Student: Which surface of the target, a thioredoxin-dependent peroxiredoxin, does this minibinder cover? These are the sequences I have.

Target: MLCKLLFLTSTFIVSTSTFASDLEVGDMAPHFKLQATDGHHYDLDDYKGLHNVVLAFYPMANTRGCTMECRSLVQKGHMIKKYNAIYMMASVDDLEDNMKFAKKEKANFPMLSDPTKKTVKNYKVLNFLGLASRVTFYIGKDGRILHIDDDVNAETAAEDIARNLELLKIEPAQGF

Starting binder: QPPVDQADIDEFFEAMDDILEMLDDEDDDDEELRRKLRRRARELFAIMKEYYGDKYAALLARYLASDSPYKDLYERFAQ

Folding the sequences together gives this model.
Amino acid sequence: MLCKLLFLTSTFIVSTSTFASDLEVGDMAPHFKLQATDGHHYDLDDYKGLHNVVLAFYPMANTRGCTMECRSLVQKGHMIKKYNAIYMMASVDDLEDNMKFAKKEKANFPMLSDPTKKTVKNYKVLNFLGLASRVTFYIGKDGRILHIDDDVNAETAAEDIARNLELLKIEPAQGF
Amino acid sequence: QPPVDQADIDEFFEAMDDILEMLDDEDDDDEELRRKLRRRARELFAIMKEYYGDKYAALLARYLASDSPYKDLYERFAQ
């Protein structure tokens, strides 16, 4: 089968350039240490060897899509708690705005603030608007990215996270 | 001017619709929040105008022709 040689050379060049710019499954998740709405700092290194981490970026506190995603996690987070995974949301909003948002929505999970945008840049989810894109990272106990969900449905976020944890074969939570 | 990227356009209008829905909500009288949201809306429009330049007006007109419920709010913040 010799007739396709010209097509192979064109595809190869384009693929190489695109591959170098993004995070991929298997990469080490970028480190973070951020303040959260529960009054604690969250440091990714504290979970290494102990827990898997679900980090859900959202564009902006107090907007419809982010409110729906937060409410899904509040109302149906019990589906996620079956797995050995700590889930949290993160945005570029300052801590005061995220704390008001979390209080209004009665959030029972941490919402992390990245006002310097360092974490959002390192995770490659800073969009041209200066906001975090709605992307959820699944980070293994070894600190490597297990899955990247860049097509998040805010209304079904908790169900979708639980389904992804099942598909990833994440072990059950201890004592639940 | 960059080429039109539909993903960027979708992110812009999703963010703007989210802000404008909150501003259109007559039940929320938190003036500090409303002021921050108005400022954010103006910032997003300014970014869009700078990024797309001459293409901006056509992109907005096409979106508003698709029956946006916030057309009047968009027109106010686009100016």

Tutor: It covers a patch with a greasy centre and a charged rim. On the target, P59, M60, F128, L129 and L131 offer hydrophobic surface, with the polar N62, T63, N127 and S133 close by. Around them sit positive charges (R64, R134, K100, K104) and negative ones (D93, D97). The binder lays its first two helices across this patch. Everything said here about structure or binding is computed from predicted models; nothing has been measured.

Student: Let me start in the binder's helix 2. I47 lies on the target's F128 and L129. What does I47L do?

Tutor: I47L is predicted to diminish binding, so the starting design remains the working design. The model no longer settles on a reliable placement for the binder, which leaves no new contacts to read. Leucine is as greasy as isoleucine and the same size, so the difference is presumably one of shape, though the contacts can't confirm that.

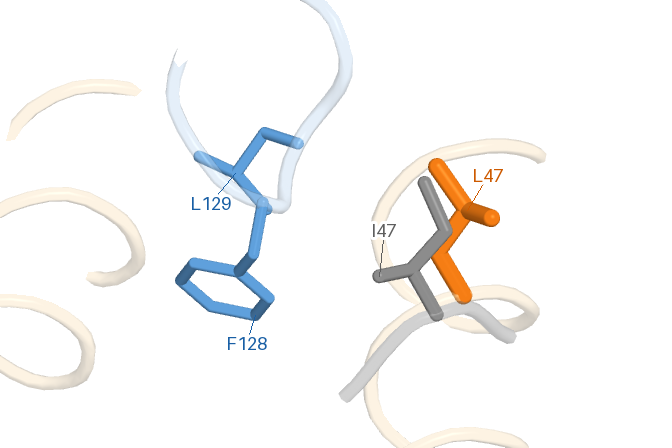
Close-up of I47L, old side chain gray and new one orange, with target residues F128 and L129 in blue. Throughout, dashed lines are the polar contacts of just the one model drawn; only those that persist from model to model count as bonds in the text.

Student: Next, the loop after helix 1. D28 there forms a salt bridge with the target's K104. What about D28G?

Tutor: Predicted affinity hardly moves, and the mutation is not kept. Glycine has no side chain, so the salt bridge disappears and nothing replaces it. That bridge probably contributes little.

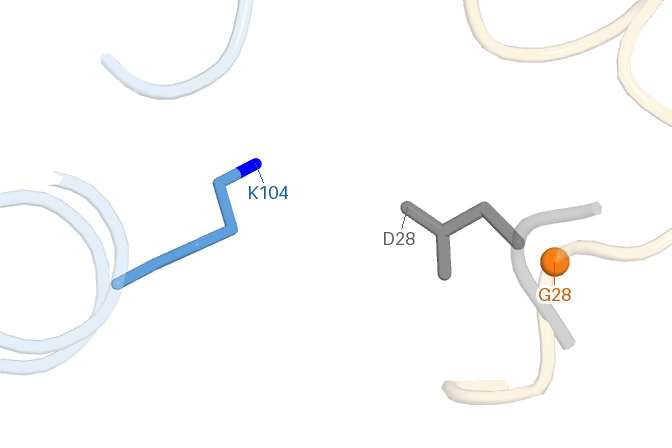
Close-up of D28G, with target residue K104.

Student: Now a double mutant, D8E with Y51R. D8 is in helix 1 and Y51 in helix 2, and both touch F128 on the target.

Tutor: Together they are predicted to boost binding, and this mutant becomes the working design. E8 and R51 both still lie against F128. Elsewhere the binder's E11 loses a hydrogen bond to N127, and M48 loses its contact with F128. The listed contacts therefore don't explain the gain, and nothing here separates one mutation from the other.

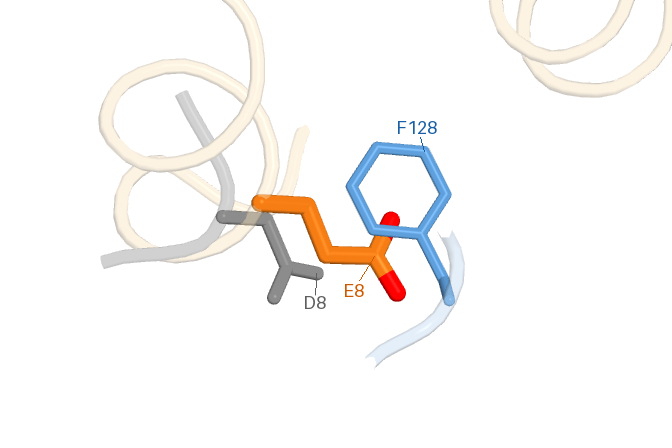
Close-up of D8E, with target residue F128.

Student: R76 is in helix 4, near the end of the binder, with no steady contact to the target. Does R76E matter?

Tutor: Predicted affinity rises, and R76E joins the working design. Yet E76 doesn't touch the target either, so the contacts offer no reason. The mutation reverses a charge, which might act at a distance or within the binder itself, but that is only a possibility.

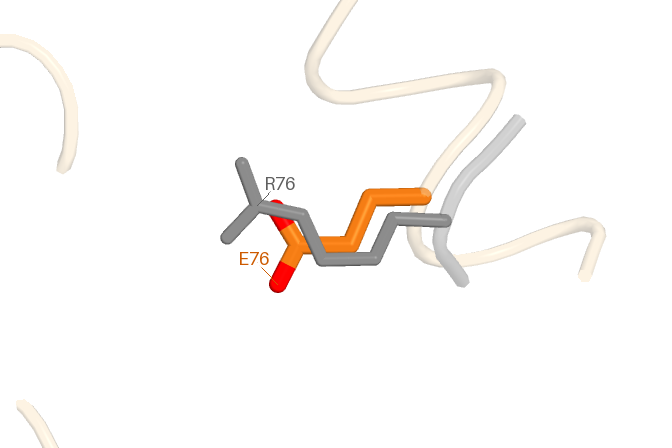
Close-up of R76E, with no target residue near enough to be drawn.

Student: Back to D28. In the working design it only just reaches K104. Would the longer acid in D28E help?

Tutor: It makes no real difference to predicted binding, so D28 stays. E28 does form the salt bridge with K104, and the binder's D18 gains one with R134. Taken with D28G, this suggests that a charge pair at this spot is worth little.

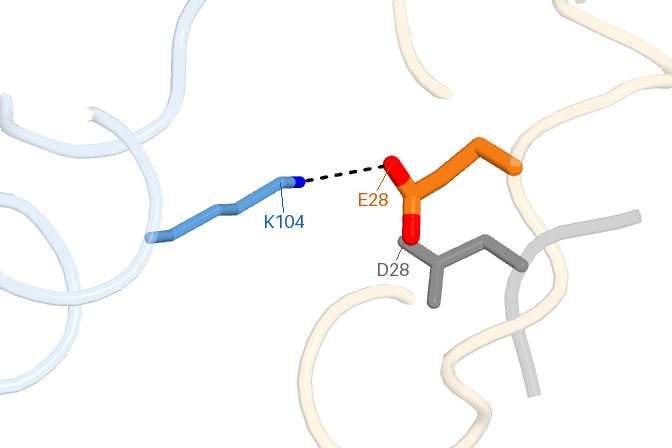
Close-up of D28E, with target residue K104.

Student: R40, in helix 2, lies over the target's M60 and forms salt bridges with D93 and D97. How does R40Y fare?

Tutor: R40Y is predicted to diminish binding and is dropped. Y40 keeps no steady contact with the target, so the M60 packing and both salt bridges go at once. Losing all of that is a likely reason, but this mutant can't say which part counts most.

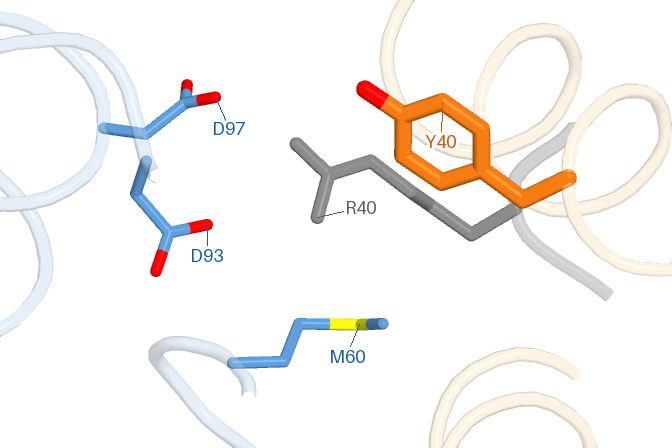
Close-up of R40Y, with target residues M60, D93 and D97.

Student: M22 is in helix 1, against N62 and T63 of the target. What happens with M22V?

Tutor: Predicted affinity goes up, and V22 is carried forward. The shorter valine gives up N62 but stays on T63. Meanwhile E11 gains a hydrogen bond to S133, and D18 a salt bridge with R134. Perhaps the smaller side chain lets its neighbours settle better.

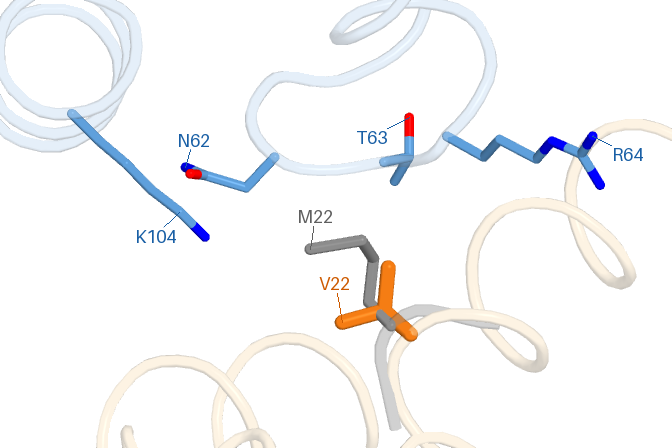
Close-up of M22V, with target residues N62, T63, R64 and K104.

Student: Let me return to position 40, where R40 now touches M60 and pairs with D93. Can R40M do the job with no charge?

Tutor: By prediction it does about as well, though not better, so R40 stays. M40 still covers M60 but loses the salt bridge with D93. Beside R40Y, which lost both, this hints that covering M60 matters more than the charge.

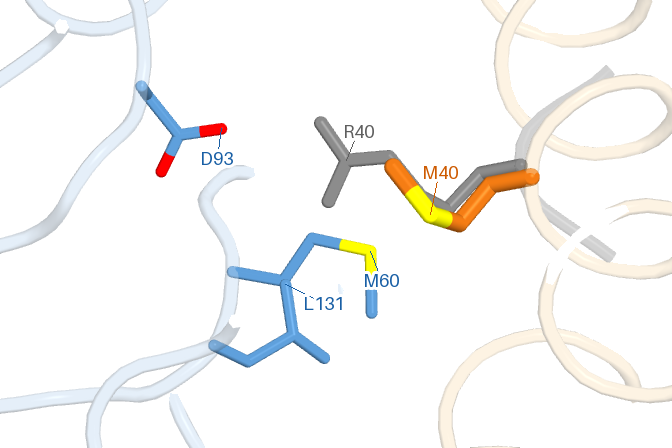
Close-up of R40M, with target residues M60, D93 and L131.

Student: D18 in helix 1 has its salt bridge with the target's R134. What if D18N removes the charge?

Tutor: Predicted binding holds level, and D18 is retained. N18 loses the salt bridge but makes a hydrogen bond to the backbone of G65. One polar contact may simply offset the other.

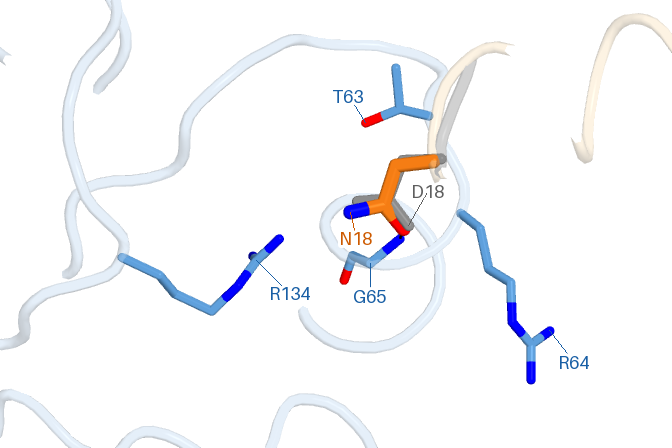
Close-up of D18N, with target residues T63, R64, G65 and R134.

Student: Here is another pair: E8T in helix 1, where E8 touches F128, and L33Q in helix 2, where L33 touches N62.

Tutor: This double mutant is predicted to weaken binding severely, and it is rejected. T8 still reaches F128 and Q33 still reaches N62, so the contacts don't account for so large a drop. One mutation removes a charge and the other swaps a greasy side chain for a polar one; either could be to blame.

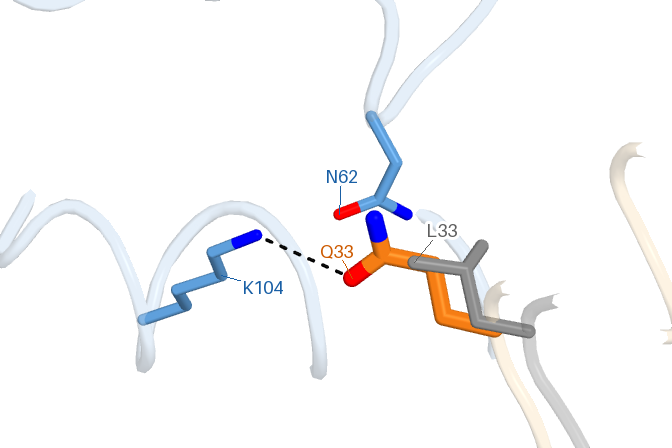
Close-up of L33Q, with target residues N62 and K104.

Student: E11 in helix 1 lies on N127 and hydrogen-bonds to S133. Does E11Q change much?

Tutor: No, predicted affinity is essentially unchanged, and E11 remains. Q11 has only loose contact with N127, F128, L129 and S133. Since it is polar and nearly the same size as glutamate, it may be an adequate stand-in, so the negative charge seems dispensable here.

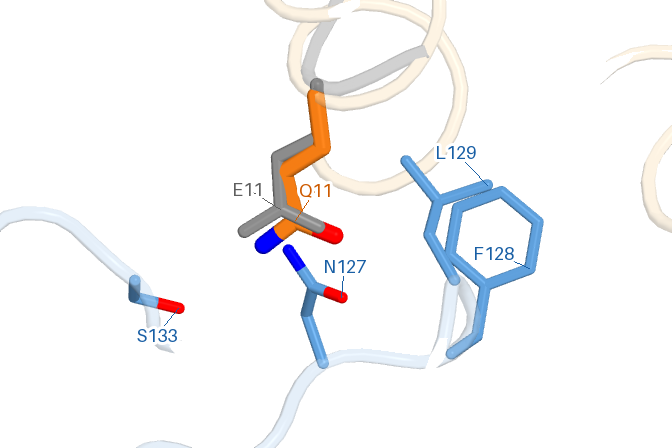
Close-up of E11Q, with target residues N127, F128, L129 and S133.

Student: Now three at once: E8M, E21Y and I47T. E8 touches F128, E21 in helix 1 pairs with the target's R64, and I47 covers F128 and L129.

Tutor: Predicted affinity falls sharply, and the working design stands. M8 stays on F128, Y21 stays on R64 without the salt bridge, and T47 keeps F128 but loses L129. Threonine is smaller and more polar than isoleucine, which suits a greasy surface poorly, but the three effects can't be separated.

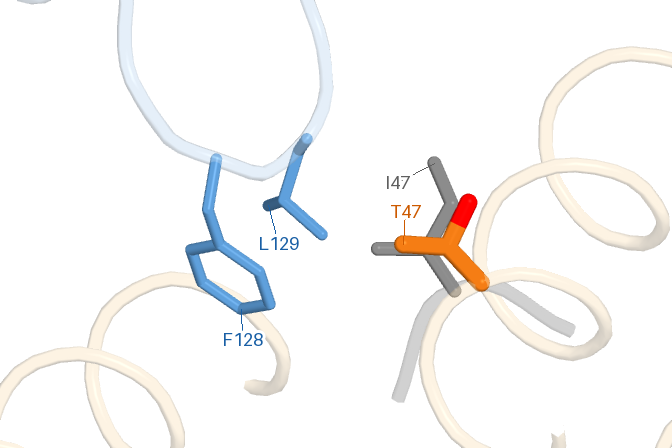
Close-up of I47T, with target residues F128 and L129.

Student: A15 is a small residue in helix 1 that only just reaches M60 and L129. Would A15I fill the space?

Tutor: It is predicted to boost binding, and I15 enters the working design. The larger side chain now sits against P59 and L131. E11 also regains its hydrogen bond to N127, and F12 touches F128. Here the mutation stands alone, so the gain is its own, probably because it covers more greasy surface.

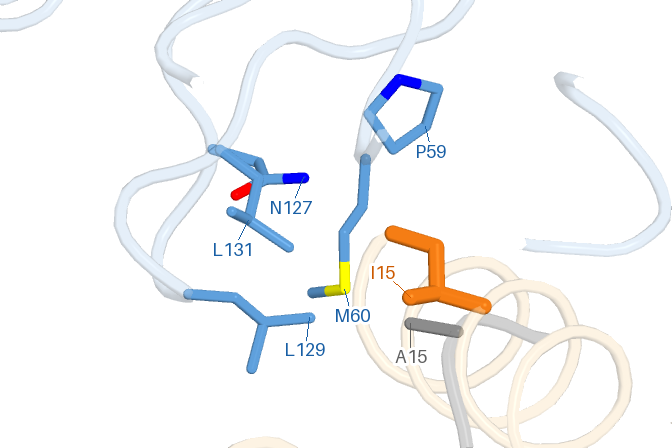
Close-up of A15I, with target residues P59, M60, N127, L129 and L131.

Student: Then F12N with D18Y, both in helix 1. F12 covers F128 and L129, while D18 pairs with R134 and hydrogen-bonds to the backbone of G65.

Tutor: The pair is predicted to cost a great deal of binding, so neither is kept. N12 holds on to L129 but loses F128, while Y18 touches R64 and G65 without the salt bridge or those hydrogen bonds. A polar residue replacing an aromatic one on a greasy patch is a plausible cause, as is the loss at position 18.

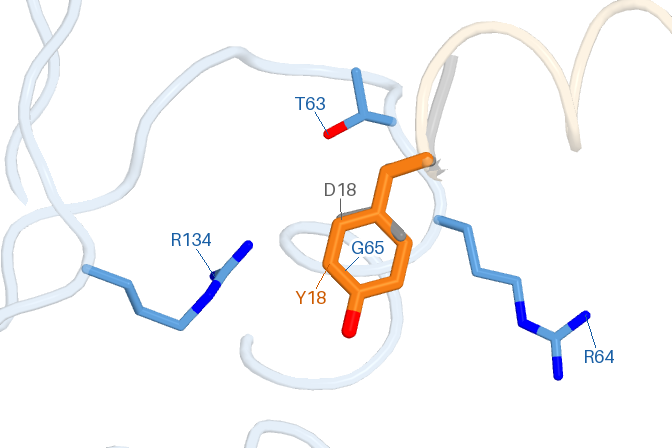
Close-up of D18Y, with target residues T63, R64, G65 and R134.

Student: What about the helix 1 triple E8N, D18L and E21W? E8 is on F128, and D18 and E21 are both at R64.

Tutor: Again, a large drop in predicted affinity, and the mutant is discarded. All three new side chains still touch the target, but L18 cannot make D18's salt bridge or its hydrogen bond to G65. E11 also leaves S133, and V22 leaves T63. Lost polar pairing may contribute; how much belongs to each mutation is unknown.

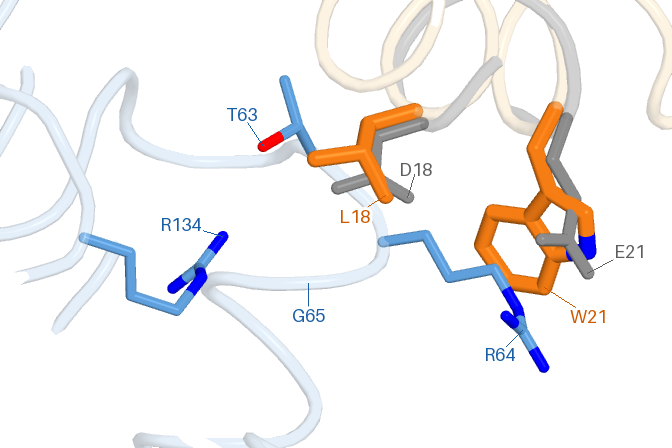
Close-up of D18L and E21W, with target residues T63, R64, G65 and R134.

Student: I19 in helix 1 and R40 in helix 2 both lie on M60. How do I19Y and R40Q do together?

Tutor: They are predicted to diminish binding, and the working design is unchanged. Y19 reaches M60 and T63, and Q40 stays on M60, but E11 loses S133 and I15 loses L131. The bulkier tyrosine may disturb its neighbours, though R40Q could share the blame.

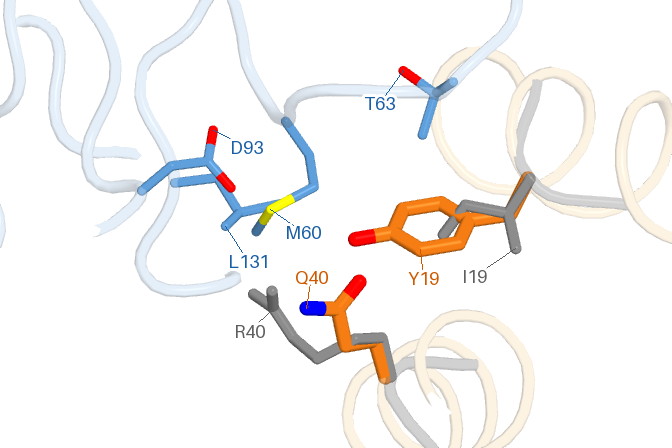
Close-up of I19Y and R40Q, with target residues M60, T63, D93 and L131.

Student: One more triple: E21A in helix 1, against R64; M48F in helix 2, against F128; and K71P in helix 4, away from the target.

Tutor: This mutant is predicted to bind better, and it becomes the working design. A21 still touches R64, F48 puts an aromatic ring on F128, and P71 makes no contact. D18 gains a salt bridge with R64, and the binder's Y70 a hydrogen bond to it. Those gains fit the result, but no single mutation can claim it.

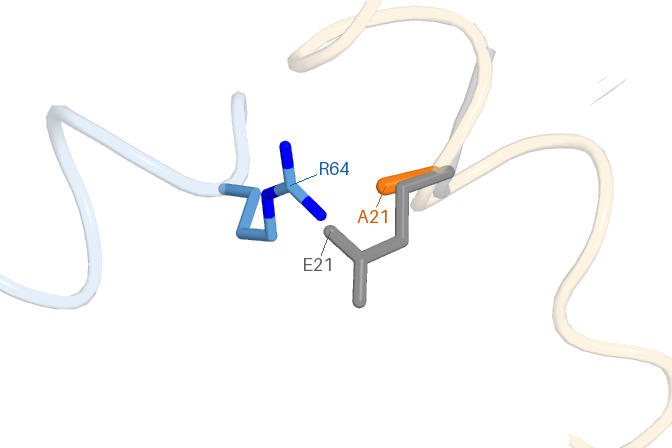
Close-up of E21A, with target residue R64.

Student: So which design comes out on top?

Tutor: This last one, which is predicted to bind far better than the starting design. It carries D8E, A15I, E21A, M22V, M48F, Y51R, K71P and R76E.

Final binder: QPPVDQAEIDEFFEIMDDILAVLDDEDDDDEELRRKLRRRARELFAIFKERYGDKYAALLARYLASDSPYPDLYEEFAQ

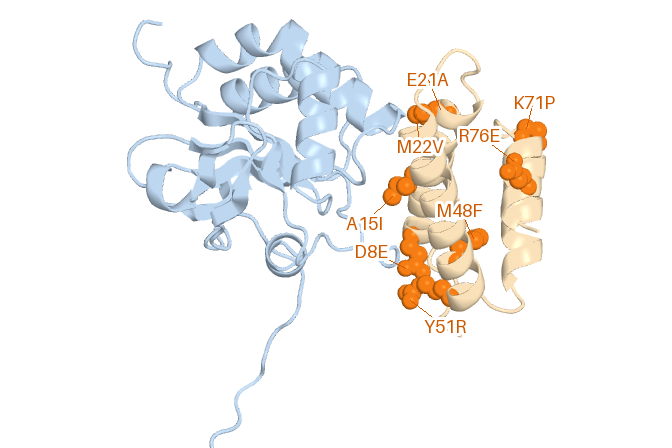
The whole final complex, target pale blue and binder pale orange, with the side chains that differ from the start as orange spheres.

Student: What does this target want from a binder, then?

Tutor: The predictions favor a greasy face on helices 1 and 2. Position 47 wants isoleucine: leucine alone did worse, and threonine sat in a mutant that fell badly. Position 15 wants bulk, to cover P59 and L131. Aromatic residues at 12 and 48 suit F128, though both were tested only in combination. Position 40 should cover M60; arginine or methionine will do, tyrosine won't.

Around that face, position 18 favors a small polar side chain, aspartate or asparagine, near R64, G65 and R134. Tyrosine and leucine there appeared only in mutants that did much worse. Position 11 accepts glutamate or glutamine, and position 22 prefers valine to methionine. Keep glutamate at 8 for now: threonine, methionine and asparagine each featured in a steep drop, always with other mutations. Don't spend effort on a charge at 28 to reach K104. Above all, avoid putting polar residues on the greasy centre, and be wary of bulky ones at 19 and 21, where the evidence is suggestive but mixed with other changes.